# Reading a minibinder interface on a DUF4186 protein

The target is a bacterial DUF4186 domain-containing protein: MRNLDDIFKALSKSAFRSKFHLKGKDLDYLRSKSLPVILVHAQDFIAERLAPAVLENDGKQTPFRGHPVFVAQHATACCCRGCLQKWHYIAKGRALTPAEEAYIVAVLERWLLEETKKLP

The starting binder is an 88-residue minibinder: NFVNNFIVETPEEAKRFMEIFGKMMIEEAKRRLGGNLEAIRHYAEQVMGLKEELLGEAKEAAGDPKRIRREAEEFESLVKAALEDILQ

The predicted pose of the binder on its target:
């Protein structure tokens, strides 16, 4: 796990991660549900899709669109266990701890909050 | 941009472009990543996932050639940037 200022500085230098933005249907969904509701969805997605020690298809992708949390996961490199290891120093090959799940949700929250502050 | 060499106005044309460009970029990743088979596999899975998502958007945009073309342009942009992200 990393200091949030450090990881967001690192992400800002990545051309790939910097291309992800909330727009269209994903932005509309966030606005209609509110950030607190979206963060409850984030907790569920992380627990179901990332936390298990064994994922049958470890290369199975977080969708690139269809939910604001999915966009945030790609923007912050929280999209797979390999990216969590490379960018967030969270070892793969084991289940996520509750502290690691909370950390990931905090990263997603910061990105979503900063993204929505840029909008009128 | 590689997409400038293509007419991309239908979902079928978008599919063909994404298949051609995706394959080309996976071959480029093999050359640039050398024997790093894990990184090559990861990149190939990203390319396939991006193709699945953006082709789905292009199919929903059937009858809107400008929107379909934008999905192909976005695919090219994301697939190129993803390779650079792995190389860093």
């Amino acid at each position: 796990m990393r200091n949030l200022d450090d990881i967001f500085k690192a992400l800002s230098k990545s051309a790939f991660r910097s291309k992800f933005h909330l727009k269209g249907k994903d932005l509309d969904y966030l606005r209609s549900k509110s950030l607190p509701v979206i963060l409850v969805h984030a907790q569920d997605f992380i627990a179901e899709r990332l936390a298990p020690a064994v994922l049958e298809n470890d290369g199975k992708q977080t969708p690139f669109r269809g939910h604001p949390v999915f966009v945030a996961q790609h923007a912050t490199a929280c999209c797979c266990r390999g990216c969590l290891q490379k960018w967030h120093y969270i070892a793969k090959g084991r289940a996520l701890t509750p502290a690691e799940e909370a950390y990931i949700v905090a990263v997603l929250e910061r990105w979503l909050l900063e993204e929505t502050k840029k909008l009128p | 941009n590689f997409v400038n060499n293509f007419i991309v106005e239908t979902p079928e044309e978008a599919k063909r472009f994404m298949e051609i460009f995706g394959k080309m970029m996976i071959e480029e990743a093999k050359r640039r990543l050398g024997g790093n088979l894990e990184a090559i596999r990861h990149y190939a899975e990203q390319v396939m996932g991006l193709k699945e998502e953006l082709l789905g958007e292009a199919k929903e945009a059937a009858g809107d050639p400008k929107r379909i073309r934008r999905e192909a342009e976005e695919f090219e942009s994301l697939v190129k940037a993803a390779l650079e992200d792995i190389l860093q």

All structures and binding effects described here are predicted by computation and have not been measured in a laboratory.

The binder meets the target with two helices. Helix 2 runs past target loop residues G59, P63, F64 and K92. Helix 3 lies against target F16, K19 and F20, with polar contacts to S14, R17 and K86 at one end and K23 and R65 at the other. Each mutant is built on, and compared with, the best design so far, called the parent sequence. Mutations always refer to the binder.

## The end of helix 3 and the target loop around G59

The first mutation, D85E, lengthens an aspartate that hydrogen-bonds to target S14, rests on F16, forms a salt bridge with R17 and shares a backbone hydrogen bond with K86. Predicted binding is essentially unaffected. Glutamate keeps all these contacts and also reaches target W87, suggesting that either acid can serve here. The parent sequence stays.

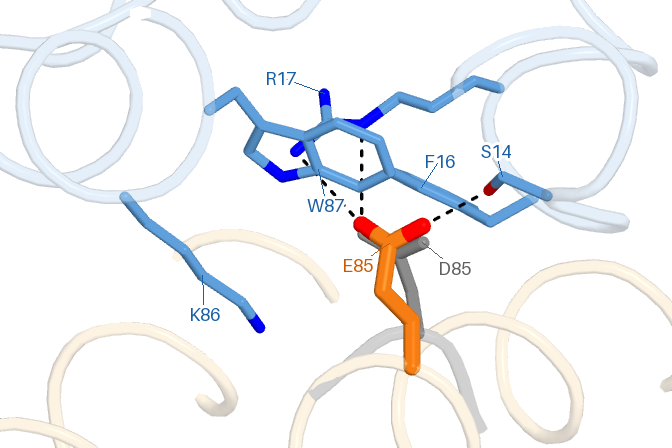
D85E is shown with the old side chain in gray, the new one in orange, and target S14, F16, R17, K86 and W87 in blue. Each close-up shows one of several predicted models, with close polar atoms joined by dashes; the description keeps to bonds found in a majority of the models.

E45N replaces a helix 2 glutamate that lies against target G59. When it is applied, predicted binding goes up sharply. Asparagine touches target N57 and G59 and hydrogen-bonds to the backbone of D58, while binder H42 settles against the same loop. A short, neutral amide probably suits this spot because it can pair with the backbone without bringing negative charge near target D58. This mutant becomes the parent sequence.

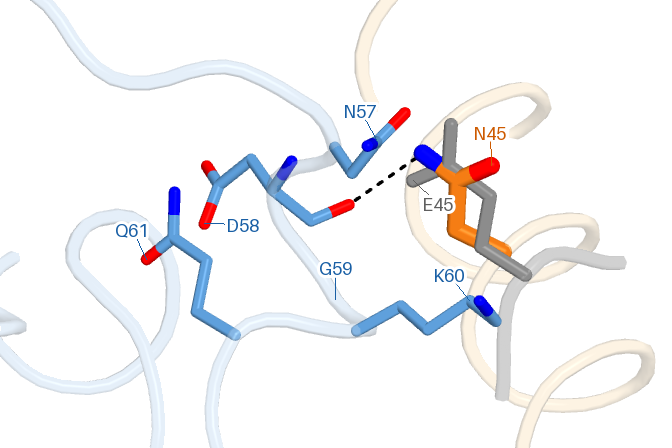
E45N is shown beside the target loop from N57 to Q61.

H42F and I86V change a histidine touching target D58, G59 and G82, and an isoleucine sharing a backbone hydrogen bond with target K86. For this pair, computed binding is lower. Phenylalanine lies against target C80 and C83 instead, and valine only grazes K86. Either lost interaction could explain the decline, and neither mutation is kept.

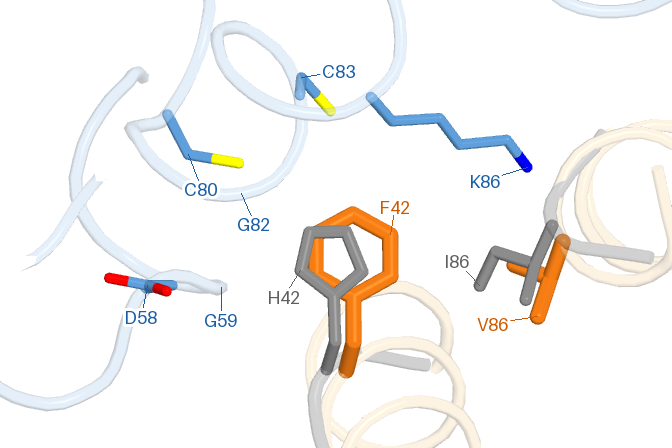
H42F and I86V are shown with target D58, G59, C80, G82, C83 and K86.

E38L removes an acid that pairs with target K92 and sits near D58, while D85E again alters the partner of target R17. This mutant is predicted to lose a great deal of affinity. Leucine finds no stable contact and binder H42 disengages, but E85 preserves the aspartate's interactions. Since D85E alone is neutral in the starting binder, E38L and its lost salt bridge are the likelier cause.

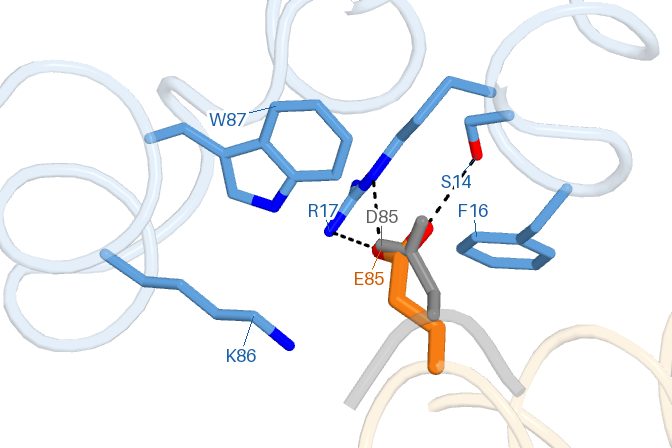
D85E is shown among target S14, F16, R17, K86 and W87.

## The middle of helix 2 and its helix 3 neighbors

L50M changes the leucine resting on target F64, and Q88L changes the terminal glutamine, which only brushes target K86 and W87. According to the structural model, binding stays about the same. Methionine spans target F16 and F64, and the new leucine meets target S14 and W87. A flexible hydrophobic residue of similar size seems acceptable at position 50, but the added contacts bring no clear benefit, so the parent sequence stands.

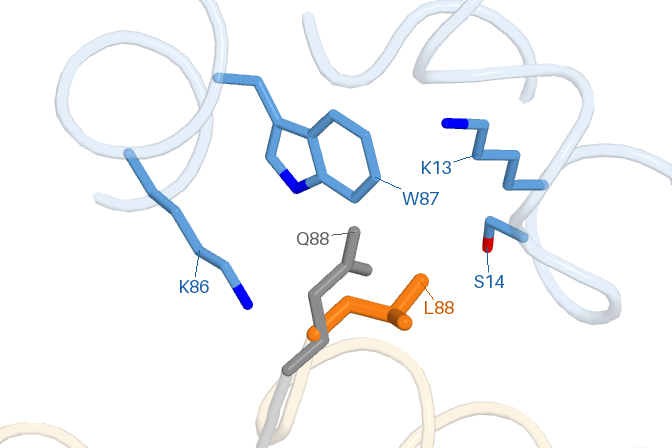
Q88L is shown near target K13, S14, K86 and W87.

H42R replaces the histidine beside target D58, G59 and G82, and G49W replaces a glycine that scarcely reaches target K60 and F64. The mutant loses much of its predicted affinity. Arginine contacts target D58, C80 and G82, and tryptophan spreads across K60, T62, P63 and F64. Binder N45 meanwhile loses target N57. The extra bulk may shift helix 2, although the two effects cannot be separated.

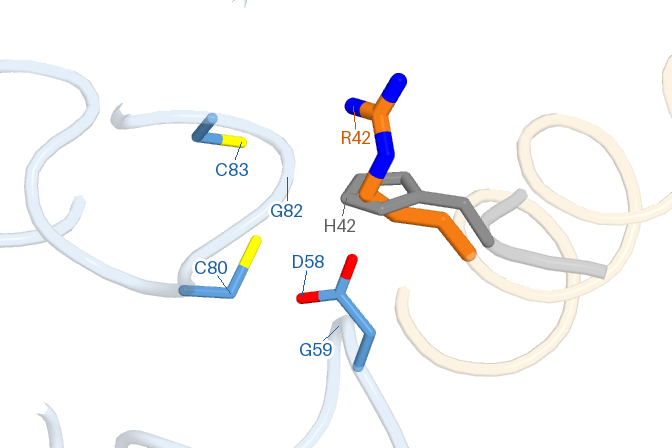
H42R is shown with target D58, G59, C80, G82 and C83.

Here Q46E is examined with I86V, altering a glutamine against target G59 and the isoleucine bonded to target K86. Modelled binding is diminished. Both new residues make only glancing contacts, and binder H42 leaves target D58 and G59. Another acid may be unwelcome near that loop, but I86V, which again loses its backbone hydrogen bond, could also be responsible.

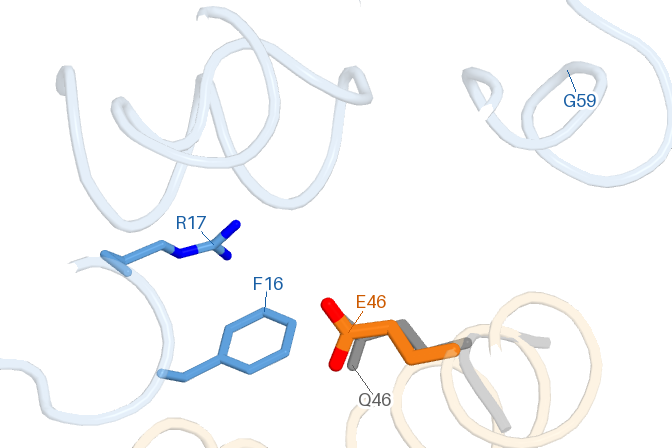
Q46E is shown with target F16, R17 and G59.

E52F removes a salt bridge to target K60, while A81L enlarges an alanine facing target A15, F16 and K19. With both applied, predicted binding stays roughly flat, and neither is retained. Phenylalanine has no lasting partner, leucine keeps the alanine's neighbors, and binder E74 gains a salt bridge to target K19. Gains and losses may cancel. Binder H42 also leaves target D58 and G59 here, so that change need not be costly in itself.

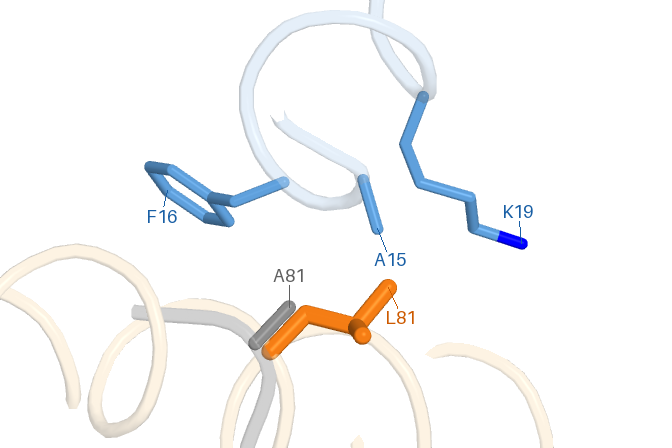
A81L is shown against target A15, F16 and K19.

L50A shortens the leucine that sits on target F64. For this single mutation, computed binding is far lower. Alanine still touches target F64, as binder L78 now does, while binder H42 loses its loop contacts. A methyl group probably covers too little of the aromatic ring to replace leucine: a contact can persist while contributing much less.

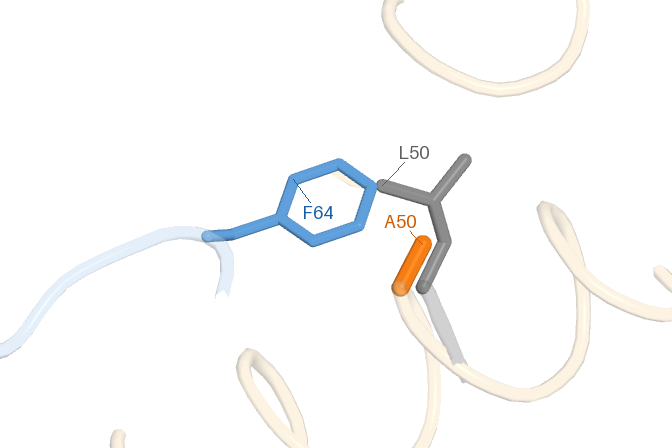
L50A is shown beside target F64.

## The charged flanks of the site

E53A trims a glutamate lying against target F64, and S77W replaces a serine hydrogen-bonded to target K19. This mutant is expected to gain affinity. Alanine makes little contact, while tryptophan lies along target A15 and K19. Elsewhere, binder H42 gains a hydrogen bond to target D58, and binder E60 pairs with target K25. Removing a charge beside an aromatic ring could help, as could the new packing. Both mutations join E45N in the parent sequence.

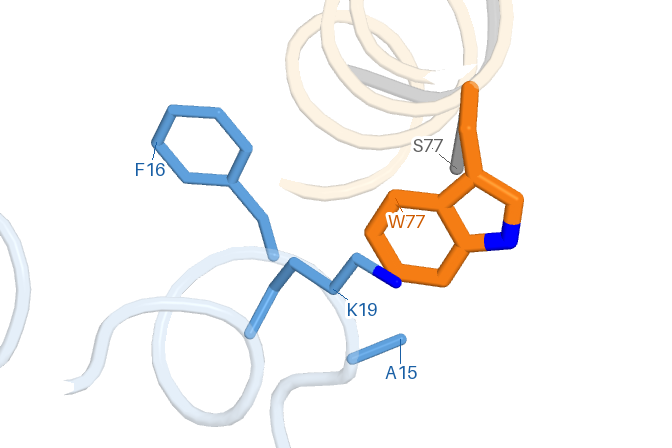
S77W is shown with target A15, F16 and K19.

E38H changes the acid paired with target K92, and E57R reverses the charge of a residue just within reach of target R65. In the model, the pair decreases binding. Histidine hardly contacts target K92, and arginine lies against R65 but close to the positive K23. Binder H42 also loses its hold on the loop. The missing salt bridge and the new repulsion are both plausible costs.

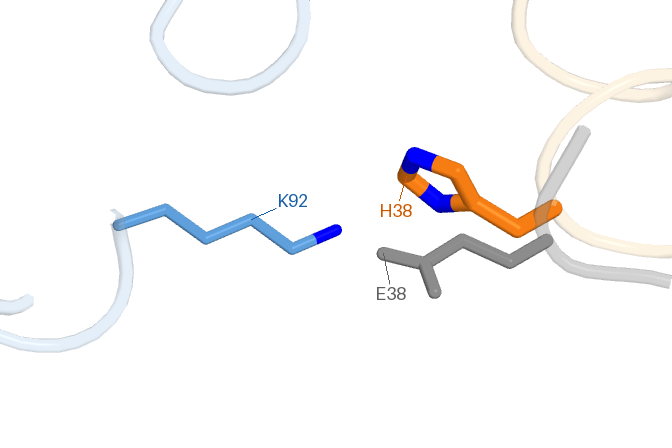
E38H is shown near target K92.

H42E replaces the histidine that now hydrogen-bonds to target D58 and touches G59, and D85E lengthens the acid facing target S14 and R17. The mutant loses predicted affinity. E85 maintains its network, but E42 has no stable contact, and binder N45 and Q46 lose some loop packing. Given the earlier tolerance of D85E, repulsion between binder E42 and target D58 is the likelier explanation.

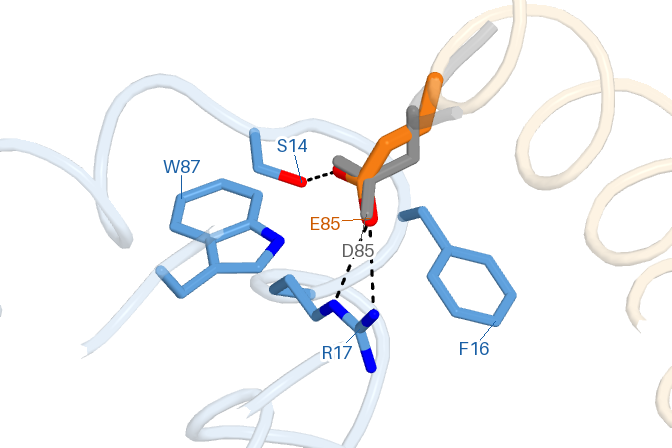
D85E is shown with target S14, F16, R17 and W87.

W77S returns the tryptophan on target A15 and K19 to serine. Computed binding is largely unaffected. Serine regains its hydrogen bond to target K19, and binder L78 and A81 pick up contacts with target F20 and K19, respectively. The large ring thus appears dispensable, which points to E53A as the main source of the pair's earlier gain. The parent sequence keeps W77.

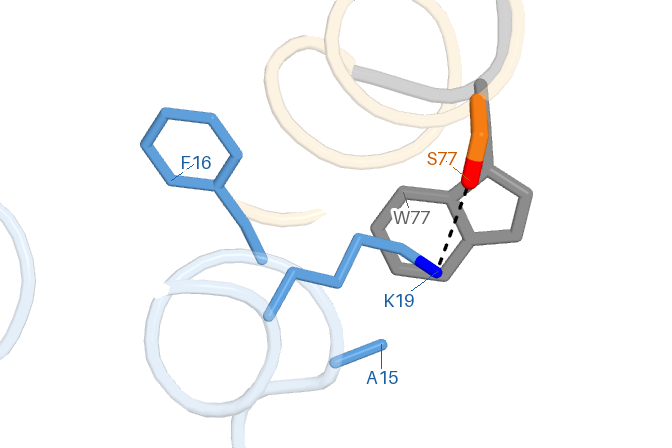
W77S is shown beside target A15, F16 and K19.

## Around target F16, F64 and D58

W77L changes the same tryptophan on target A15 and K19, while D85P replaces the aspartate engaging target S14, F16, R17 and K86. With both applied, predicted binding goes down steeply. Leucine only skims target K19, and proline retains just the F16 contact. Since position 77 tolerates losing its ring, proline is the stronger suspect: it lacks the acid and tends to distort helices.

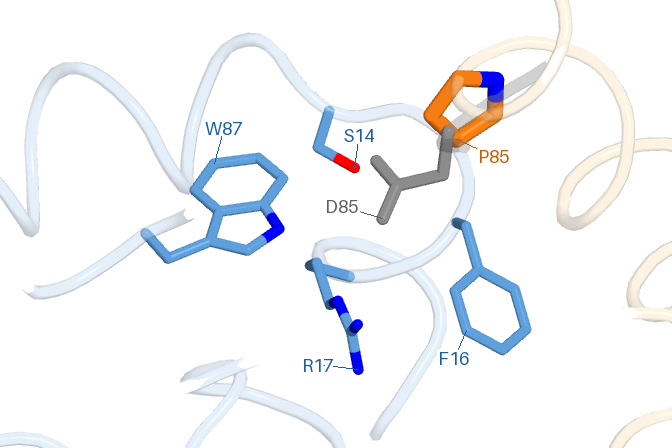
D85P is shown among target S14, F16, R17 and W87.

H42L replaces the histidine bonded to target D58, and A82I enlarges an alanine against target F16. For this mutant, modelled binding is much lower. Leucine makes only faint contact with the loop, while isoleucine still meets target F16. The lost hydrogen bond, crowding by a branched side chain, or both may account for the result.

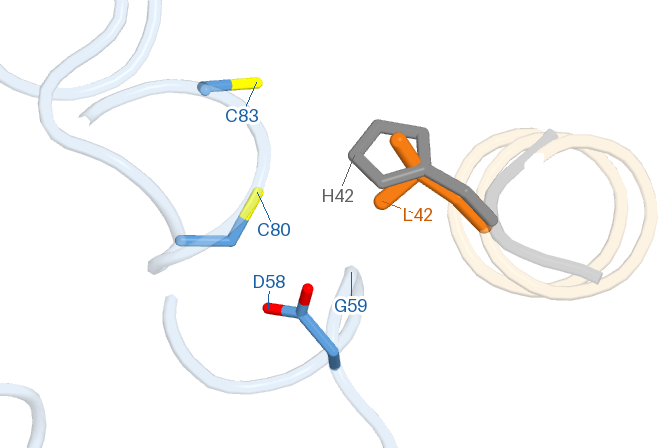
H42L is shown with target D58, G59, C80 and C83.

H42Y also replaces the histidine on target D58 and G59, this time with A81V at another alanine facing target F16. The mutant is predicted to lose substantial affinity. Like phenylalanine, tyrosine moves to target C80 and C83, and binder N45, Q46 and M48 lose loop contacts. Valine touches target A15 and F16. A larger ring at position 42 may unseat helix 2, though valine, a poor helix former, could contribute.

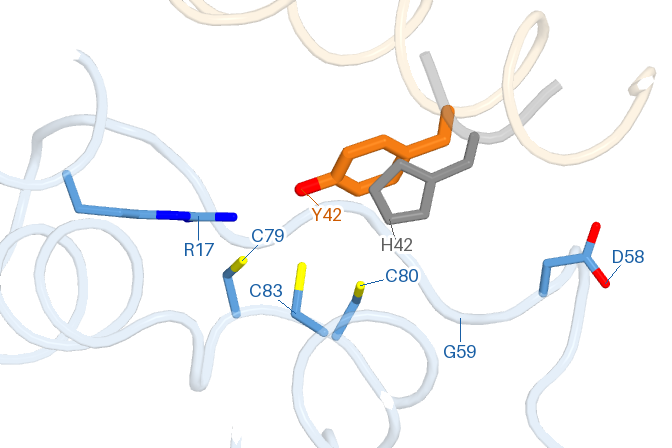
H42Y is shown with target R17, D58, G59, C79, C80 and C83.

A53M extends an alanine that barely reaches target F64 and R65, and D85A removes the acid serving target S14 and R17. According to the model, the pair greatly decreases binding. Methionine contacts target F64 and R65, but alanine keeps only the backbone hydrogen bond with K86. The lost polar network is a likely cause. Refilling position 53 may also matter, since the bonds from binder H42 to target D58 and binder E60 to target K25 disappear.

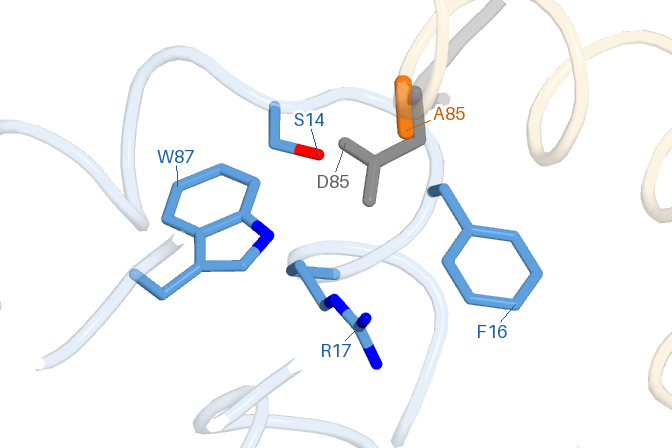
D85A is shown with target S14, F16, R17 and W87.

L50W enlarges the leucine on target F64. The mutant suffers a large loss of predicted affinity. Tryptophan reaches both target F16 and F64, yet binder H42, N45 and M48 lose packing against target D58, N57 and K60, respectively. The rigid ring probably takes more room than the site offers, disturbing the rest of helix 2.

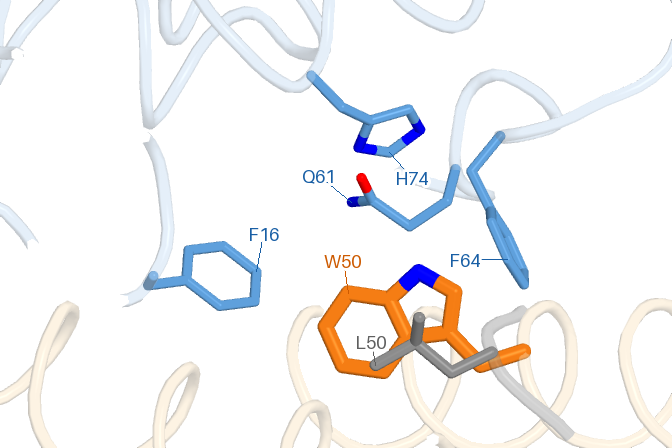
L50W is shown among target F16, Q61, F64 and H74.

## The interface as a whole

The best design carries E45N, E53A and S77W, and is predicted to bind far better than the starting binder, with a confidently modelled interface.

Its sequence is: NFVNNFIVETPEEAKRFMEIFGKMMIEEAKRRLGGNLEAIRHYANQVMGLKEALLGEAKEAAGDPKRIRREAEEFEWLVKAALEDILQ

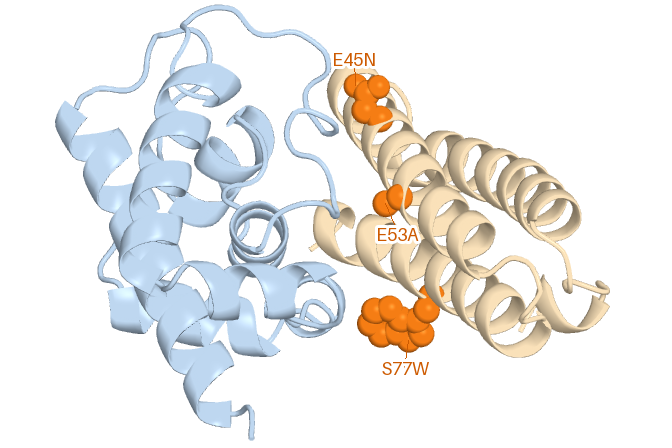
The final complex is shown with the target in pale blue, the binder in pale orange, and the side chains changed by E45N, E53A and S77W as orange spheres.

Against the target loop from N57 to K60, the predictions favor neutral, polar side chains. Asparagine at binder position 45 gives the clearest benefit. Histidine appears to suit position 42, since every mutant replacing it fares worse, although each also carries a second mutation. Mutants that add an acid near this loop, at position 42 or 46, are disfavored.

Over target F16 and F64, the predictions favor hydrophobic residues of fitting size. Binder position 50 calls for leucine or perhaps methionine, with alanine apparently too small and tryptophan too large. Binder L78, A81 and A82 cover target F16, and alanine seems preferable to glutamate at position 53. Position 77 accepts either serine or tryptophan.

At the edges, the predictions favor acids facing the target's basic residues: glutamate at binder position 38 for target K92, and aspartate or glutamate at position 85 for target R17 and nearby S14. They argue against removing these acids, placing proline at position 85, or adding bulk that gains local contacts while pulling helix 2 away from the target loop.